Client: How does a nanobody grip a mostly helical surface where acidic side chains sit among hydrophobic ones? Covering the greasy groups risks stripping water from the charges. My target is an XRE family transcriptional regulator from Abiotrophia.

Target sequence: MFVENDYILRQIKQIIRNLASLTNLQTVFDLLSDTINVQDEATVLKVTNAYYAELIRIKLQSKDSEYMERLSHNSGLPLHALNKMVSGEEMLNKEQVELLKAYFGD

Starting nanobody: QLQLVESGGGLVQAGGSMRLSCAASRNISSYSTGWHRQAPGKQRELVAKIVSDIIFYADSVKGRFTISRDNTKNTVYLQMNSLKVEDTAVYYCAAYDSSTLKRYWGQGTQVTVSS

Predicted complex (target, then binder):
């Protein structure tokens, strides 16, 4: 199944905004299950990256200027890789995403 | 297989109300269920969904639309209030069974909101 990035990204943004603290990775996939092919590993990786990028962007809207450094330290991910993921330049790979899942408790 | 049948669509004036129903051919209590819509020239969008105890609404309908489900009747409802011309679309009922990964769609019902 081919999914347009802009449409799925808009849905992820709405899910996070409307569900706030109830939002987790599983809820995102449950809500998008009618739209995306959850058996396609490439699609799952893309949606997972989009979710964490949006979640982190929202947290960066606070005045916590050290958030990205703290995230990098506590997740074990390089700061460079996290910055590229959040900017949309480059996705985290499957193994790197597992570190974010562990950090966020997903 | 699971069959979903929408009813309740039609023509309504802006500011009006309409209630859509989606009857399922079997028990759907373990499914996630919801409503999508597709306006002419636009992509299908999620309008409202029930997943376990969580209810989601798209920003464009929040406060105006209410989704509910009656598991004893295997029916999902969408109450639409304060309708706008922008709500004009074909509305589709959907269900998802996470245990089999199967998705089910109804045939759709047209909702037309006139000014």
């Amino acid at each position: 199944m081919f999914v347009e990035n802009d449409y799925i990204l808009r849905q992820i943004k709405q899910i996070i905004r409307n569900l706030a603290s109830l939002t987790n990775l599983q809820t995102v996939f449950d809500l998008l299950s009618d739209t995306i092919n959850v058996q396609d590993e490439a699609t799952v990786l893309k949606v997972t990256n989009a979710y964490y990028a949006e979640l982190i962007r929202i947290k960066l809207q606070s005045k916590d200027s050290e958030y990205m450094e703290r995230l990098s330290h506590n997740s074990g991910l390089p700061l460079h890789a996290l910055n590229k993921m959040v900017s949309g330049e480059e996705m985290l790979n499957k193994e790197q995403v597992e570190l974010l899942k562990a950090y966020f408790g997903d | 297989q699971l069959q979903l049948v929408e009813s309740g669509g039609g023509l309504v004036q802006a500011g009006g109300s309409m209630r859509l129903s989606c009857a399922a051919s079997r028990n759907i209590s373990s499914y996630s269920t919801g409503w999508h819509r597709q306006a002419p020239g636009k992509q299908r969008e999620l309008v409202a969904k029930i997943v376990s105890d969580i209810i989601f609404y798209a920003d464009s309908v929040k406060g105006r639309f209410t989704i509910s489900r009656d598991n004893t009747k295997n029916t999902v409802y969408l109450q639409m209030n304060s309708l706008k011309v922008e709500d004009t679309a074909v509305y589709y009922c959907a269900a998802y069974d996470s245990s089999t990964l199967k998705r089910y769609w109804g045939q759709g019902t047209q909702v037309t909101v006139s000014s």

Consultant: Every structure and binding effect here is a model's prediction, with no assay behind it. Numbering runs sequentially along each chain, without an antibody scheme. The starting nanobody, our first working design, cannot be placed reliably on the target.

Client: What happens with Leu101 to Trp and Arg103 to Phe in the binder's CDR3?

Consultant: The pair gives a predicted loss and is dropped. It adds aromatic bulk and removes a positive charge, but neither version has a dependable pose to explain the result.

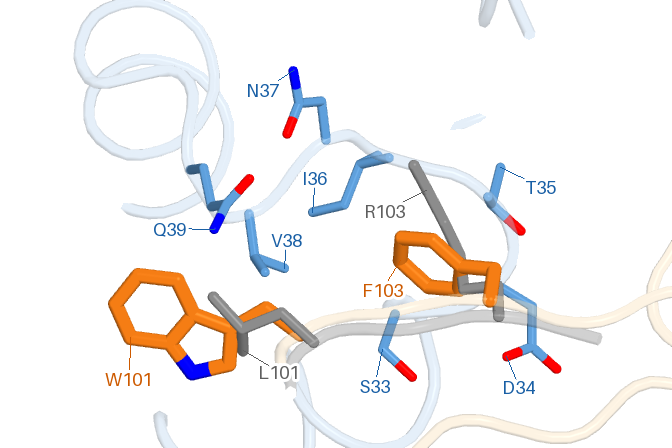
Leu101 to Trp and Arg103 to Phe near target Ser33 through Gln39, with old side chains gray, new ones orange and target residues blue. Here and below, any dashes link polar atoms that lie close in one sampled model; the text goes by what most predictions agree on, which may be fewer bonds.

Client: And Ile54 to Leu in CDR2, with Ala94 to His and Arg103 to Phe in CDR3?

Consultant: Predicted affinity is lower than for the start. The placement stays uncertain, and no single substitution can be blamed.

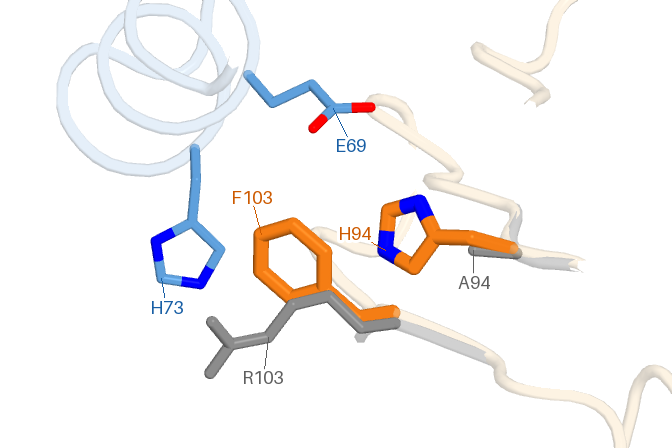
Arg103 to Phe and Ala94 to His near target Glu69 and His73, with the old binder overlaid on the new pose.

Client: What about Val51 to Arg in CDR2, plus Ala94 to Tyr and Arg103 to Asn?

Consultant: This is predicted to weaken binding. A positive charge effectively moves from CDR3 to CDR2, with no trustworthy interface to interpret.

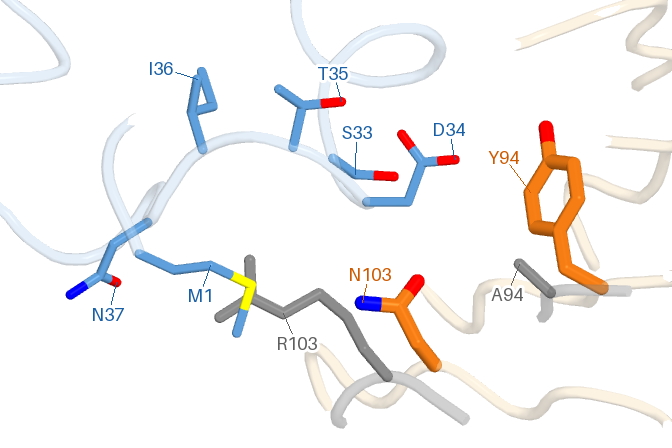
Arg103 to Asn and Ala94 to Tyr, with target Met1 and Ser33 through Asn37.

Client: How do Ser99 to Lys, Leu101 to Phe and Arg103 to Lys fare together?

Consultant: The predicted effect is negative. CDR3 gains a positive charge and a ring, yet the nanobody still finds no definite position.

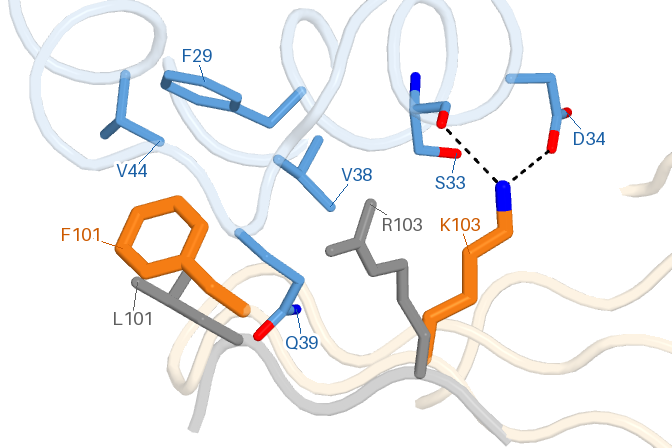
Arg103 to Lys and Leu101 to Phe near target Phe29, Asp34 and Val44, with the old binder overlaid on the new pose.

Client: What does Ile54 to Leu do alone?

Consultant: It is predicted to diminish binding. Only the side chain's branching changes, and without a reliable pose I cannot say why that matters.

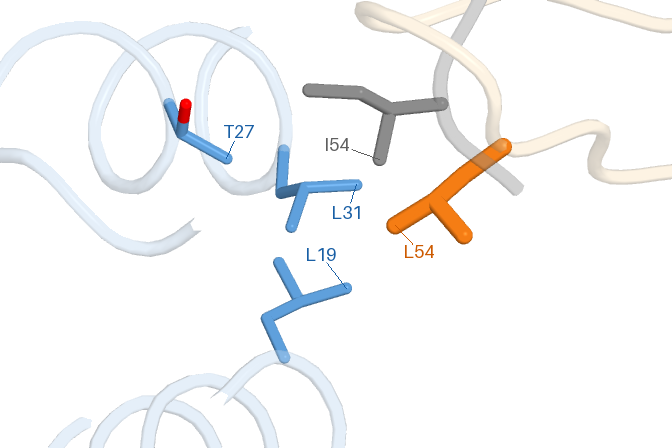
Ile54 to Leu, with target Leu19, Thr27 and Leu31.

Client: And Val51 to Ile?

Consultant: That is a predicted loss, so the start remains the working design. The side chain grows by one carbon, but its contacts are unresolved.

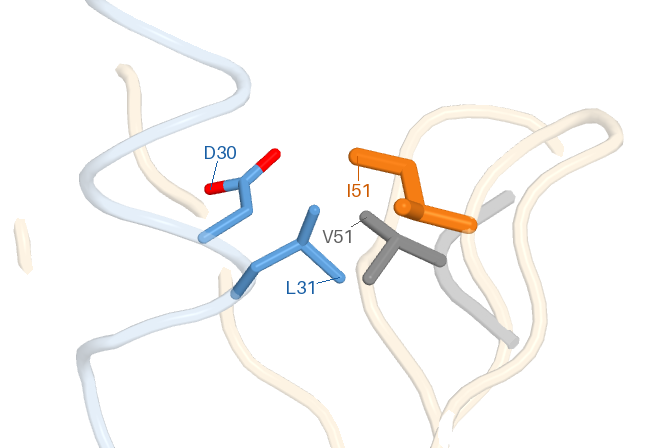
Val51 to Ile beside target Asp30 and Leu31.

Client: What about Tyr96 to Phe with Ser99 to Lys, both in CDR3?

Consultant: They bring a large predicted gain, and this becomes the working design. A credible pose emerges, with binder Phe96 nestled against target Phe29, Asp30, Ser33 and Val38, and binder Lys99 against target Gln26. Removing tyrosine's hydroxyl plausibly lets the ring settle into a partly hydrophobic patch, though this design alone cannot divide the credit.

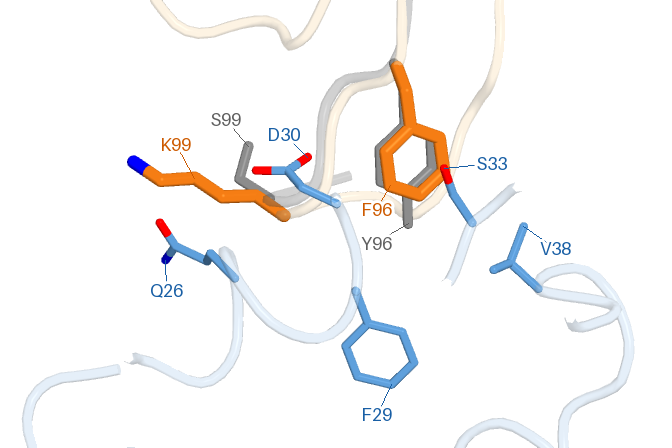
Tyr96 to Phe and Ser99 to Lys near target Gln26, Phe29, Asp30, Ser33 and Val38, with the old binder overlaid on the new pose.

Client: How does Ser52 to Lys in CDR2 compare?

Consultant: It is predicted to strengthen binding and is carried forward. The serine has no consistent partner, whereas the lysine donates a hydrogen bond to target Thr27. Its length probably supplies the reach, and its charge may suit this acidic surface.

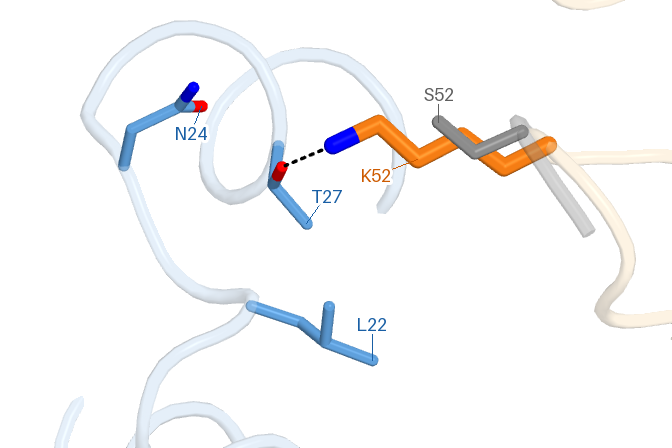
Ser52 to Lys, with target Leu22, Asn24 and Thr27.

Client: Suppose CDR3 takes Phe96 to Asn, Lys99 to His and Leu101 to Ile?

Consultant: Predicted affinity is much lower, and the design is set aside. In the working design, Phe96 covers its patch, Lys99 now only grazes target Gln26, and Leu101 rests on target Phe29 and Val44 while its backbone hydrogen-bonds to Gln39. The variant has no reliable pose. Lost hydrophobic packing around target Phe29 is a likely cause, but the substitutions are not separated.

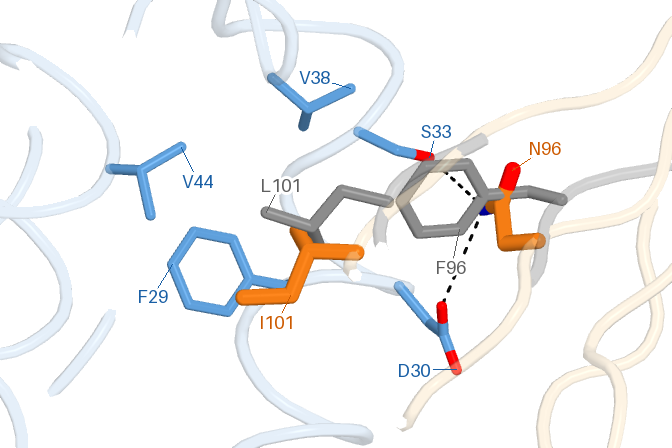
Phe96 to Asn and Leu101 to Ile, with target Phe29, Asp30, Ser33, Val38 and Val44.

Client: What about Phe96 to Tyr by itself?

Consultant: The predicted loss is large, so Phe96 stays. Restoring one hydroxyl leaves the pose undefined even with Lys52 and Lys99 present, which isolates the importance of position 96. I infer that the patch around target Phe29 and Val38 lacks either room or a hydrogen-bond partner for that group.

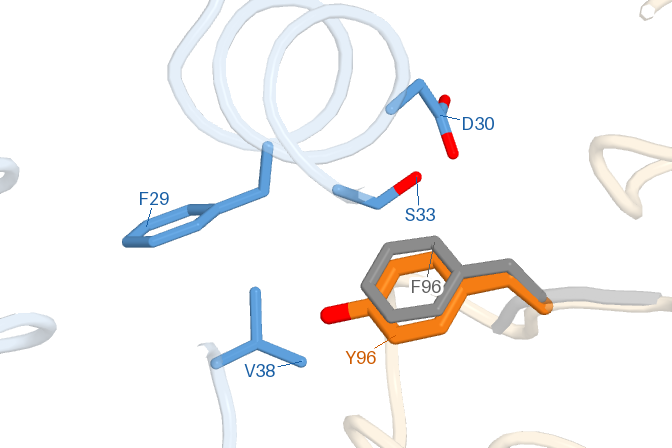
Phe96 to Tyr, overlaid on the earlier pose beside target Phe29, Asp30, Ser33 and Val38.

Client: And one substitution in each CDR: Ser32 to Thr, Phe56 to Tyr and Ser98 to Arg?

Consultant: Together they are predicted to weaken binding, and none is kept. The pose shifts. Binder Phe56 touches only target Leu31, while Tyr56 also reaches Gln14, Ile15 and Leu19, hydrogen-bonding to Gln14. However, Thr32 merely brushes target Asp30 and Ser33, losing serine's hydrogen bond to Asp30. Arg98 forms a salt bridge with Asp30 in place of serine's hydrogen bonds to that residue and the target's Gln26 backbone.

Elsewhere, framework His36 and Arg44 gain contacts while Leu46 loses its own. Binder Lys49 trades its hydrogen bond to the target's Leu31 backbone for packing, and Lys52 releases target Thr27. The new contacts apparently do not repay the disrupted hydrogen bonds.

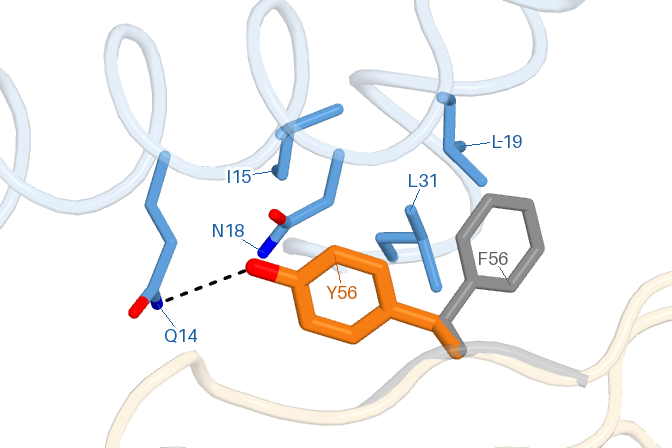
Phe56 to Tyr near target Gln14, Ile15, Leu19 and Leu31, with the old binder overlaid on the new pose.

Client: What comes of Val51 to Leu, Phe96 to Asn and Lys99 to Asn?

Consultant: The predicted effect is strongly negative. Binder Val51 normally lies against target Asp30 and Leu31, but this variant cannot be placed with confidence. Leucine might crowd that spot, although removing the Phe96 ring could be enough.

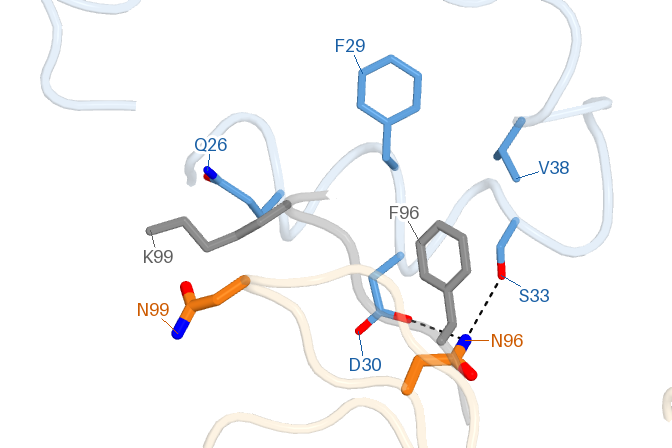
Phe96 to Asn and Lys99 to Asn, with target Gln26, Phe29, Asp30, Ser33 and Val38.

Client: And Lys52 to Ala, Phe96 to Asn and Arg103 to Asn?

Consultant: That is predicted to diminish binding sharply, so the working design stands. Beforehand, binder Arg103 forms a salt bridge with target Asp34 and hydrogen-bonds to the side chain and backbone of Ser33, while Lys52 holds target Thr27. Afterward, no pose is convincing. Two charges and the ring disappear at once, so their shares are unknown.

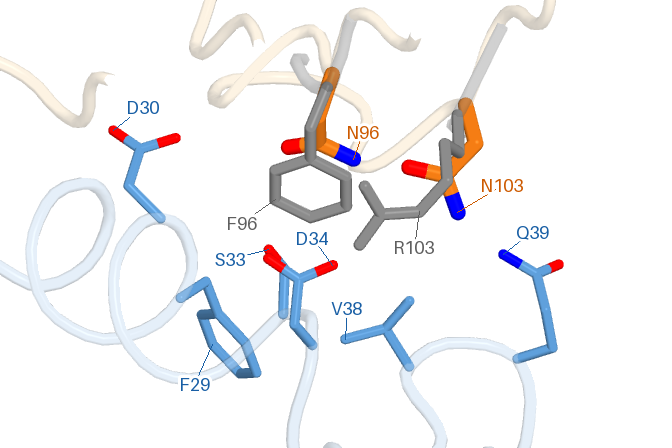
Phe96 to Asn and Arg103 to Asn, overlaid on the earlier pose near target Phe29, Ser33, Asp34 and Val38.

Client: What does Asp53 to Glu do in CDR2?

Consultant: Predicted affinity is essentially unchanged, and Asp53 is retained. Neither side chain engages the target consistently, and the charge is the same, which probably explains the indifference.

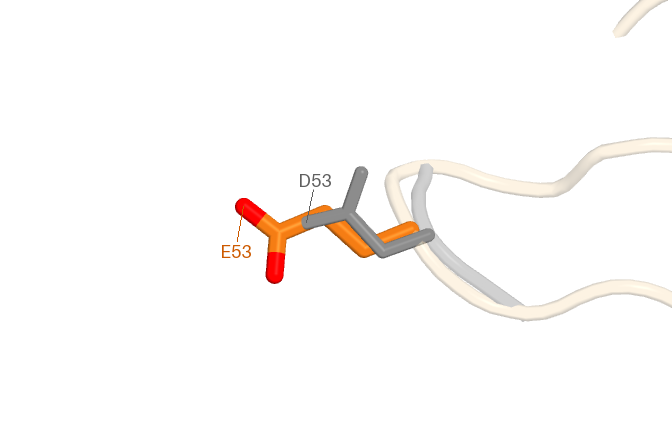
Asp53 to Glu, with no target residue close enough to draw.

Client: How about Phe56 to Ile, with Lys102 to Arg and Arg103 to Lys in CDR3?

Consultant: They are predicted to boost binding, and all three enter the working design. Lys103 preserves the salt bridge to target Asp34 and the hydrogen bond to the Ser33 backbone, while packing against Ser33 replaces the bond to its side chain. Ile56 has less contact with target Leu31 than phenylalanine does, and position 102 has no steady partner either way.

Binder Lys49 also gains a hydrogen bond to target Ser33, as Leu46 loses contact with target Asp34. The slimmer lysine at 103 may let these polar groups fit better, but no substitution is isolated.

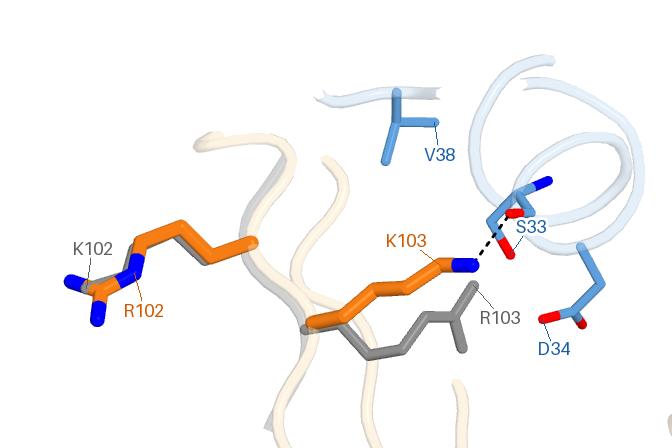
Arg103 to Lys and Lys102 to Arg, with target Ser33, Asp34 and Val38.

Client: What happens with Ser98 to Arg alone?

Consultant: It gives a large predicted loss, so the serine stays. Ser98 touches target Gln26 and hydrogen-bonds to Asp30. Arginine contacts both, forming a salt bridge with Asp30 and a hydrogen bond to target Thr27, and binder Lys49 gains a salt bridge to Asp30 too.

Yet binder Lys52 loses Thr27, Lys49 loses its bond to the target's Leu31 backbone, and binder Ser32 stops packing against Asp30. The same two hydrogen bonds vanish in the earlier Arg98 design, suggesting that the bulky side chain makes its contacts at its neighbors' expense.

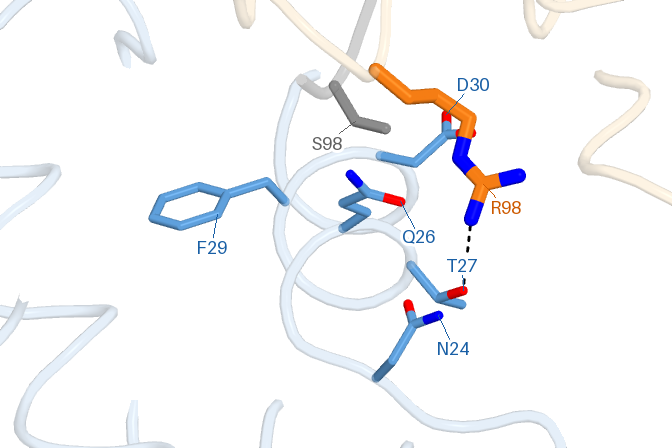
Ser98 to Arg, with target Asn24, Gln26, Thr27, Phe29 and Asp30.

Client: And Lys49 to Ser in CDR2?

Consultant: Predicted affinity is far lower, and Lys49 is kept. The lysine hydrogen-bonds to target Ser33 and the backbones of Asp30 and Leu31, and pairs with Asp34. With serine, the placement becomes uncertain, presumably because a short, neutral side chain cannot tie those groups together.

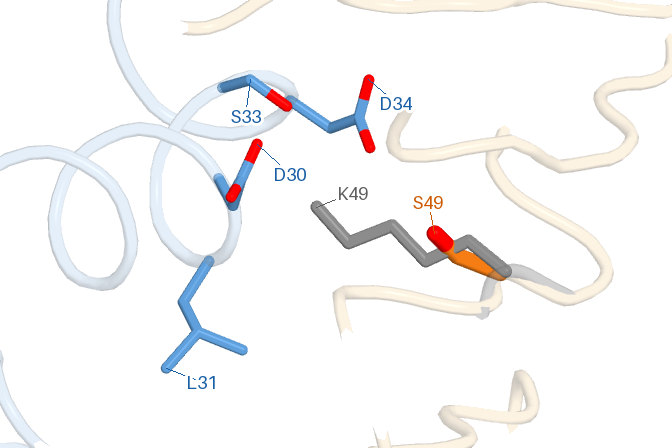
Lys49 to Ser, overlaid on the earlier pose beside target Asp30, Leu31, Ser33 and Asp34.

Client: Which design comes out best overall?

Consultant: The one carrying Ser52 to Lys, Phe56 to Ile, Tyr96 to Phe, Ser99 to Lys, Lys102 to Arg and Arg103 to Lys. Its predicted gain over the start is large, with moderate confidence in the modelled interface.

Final sequence: QLQLVESGGGLVQAGGSMRLSCAASRNISSYSTGWHRQAPGKQRELVAKIVKDIIIYADSVKGRFTISRDNTKNTVYLQMNSLKVEDTAVYYCAAFDSKTLRKYWGQGTQVTVSS

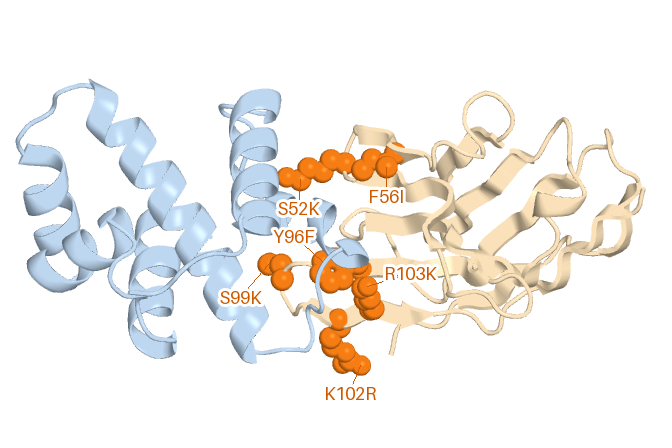
The whole final complex, with the target pale blue, the binder pale orange and side chains that differ from the start as orange spheres.

Client: So what does this target want from a binder?

Consultant: The predictions favor hydrophobic cover for the target's Phe29 patch, supplied by binder Phe96 and Leu101, beside well-placed positive charges: Lys49 and Lys103 at target Ser33 and Asp34, and Lys52 at Thr27. Single substitutions most clearly support Phe96, Lys49, Lys52 and Ser98.

Around target Asp30, they favor small hydrogen-bonding side chains, binder Ser32 and Ser98. Binder Val51 and Ile54 add aliphatic packing against target Leu31 and Leu19 respectively, and framework His36 hydrogen-bonds to Asp34.

They disfavor a hydroxyl on the ring at 96, a short neutral residue at 49 and arginine at 98. Asparagine at 96 also looks unfavorable, though it only appears in combinations. On this acidic surface, an extra salt bridge seems a poor trade when it displaces neighboring hydrogen bonds.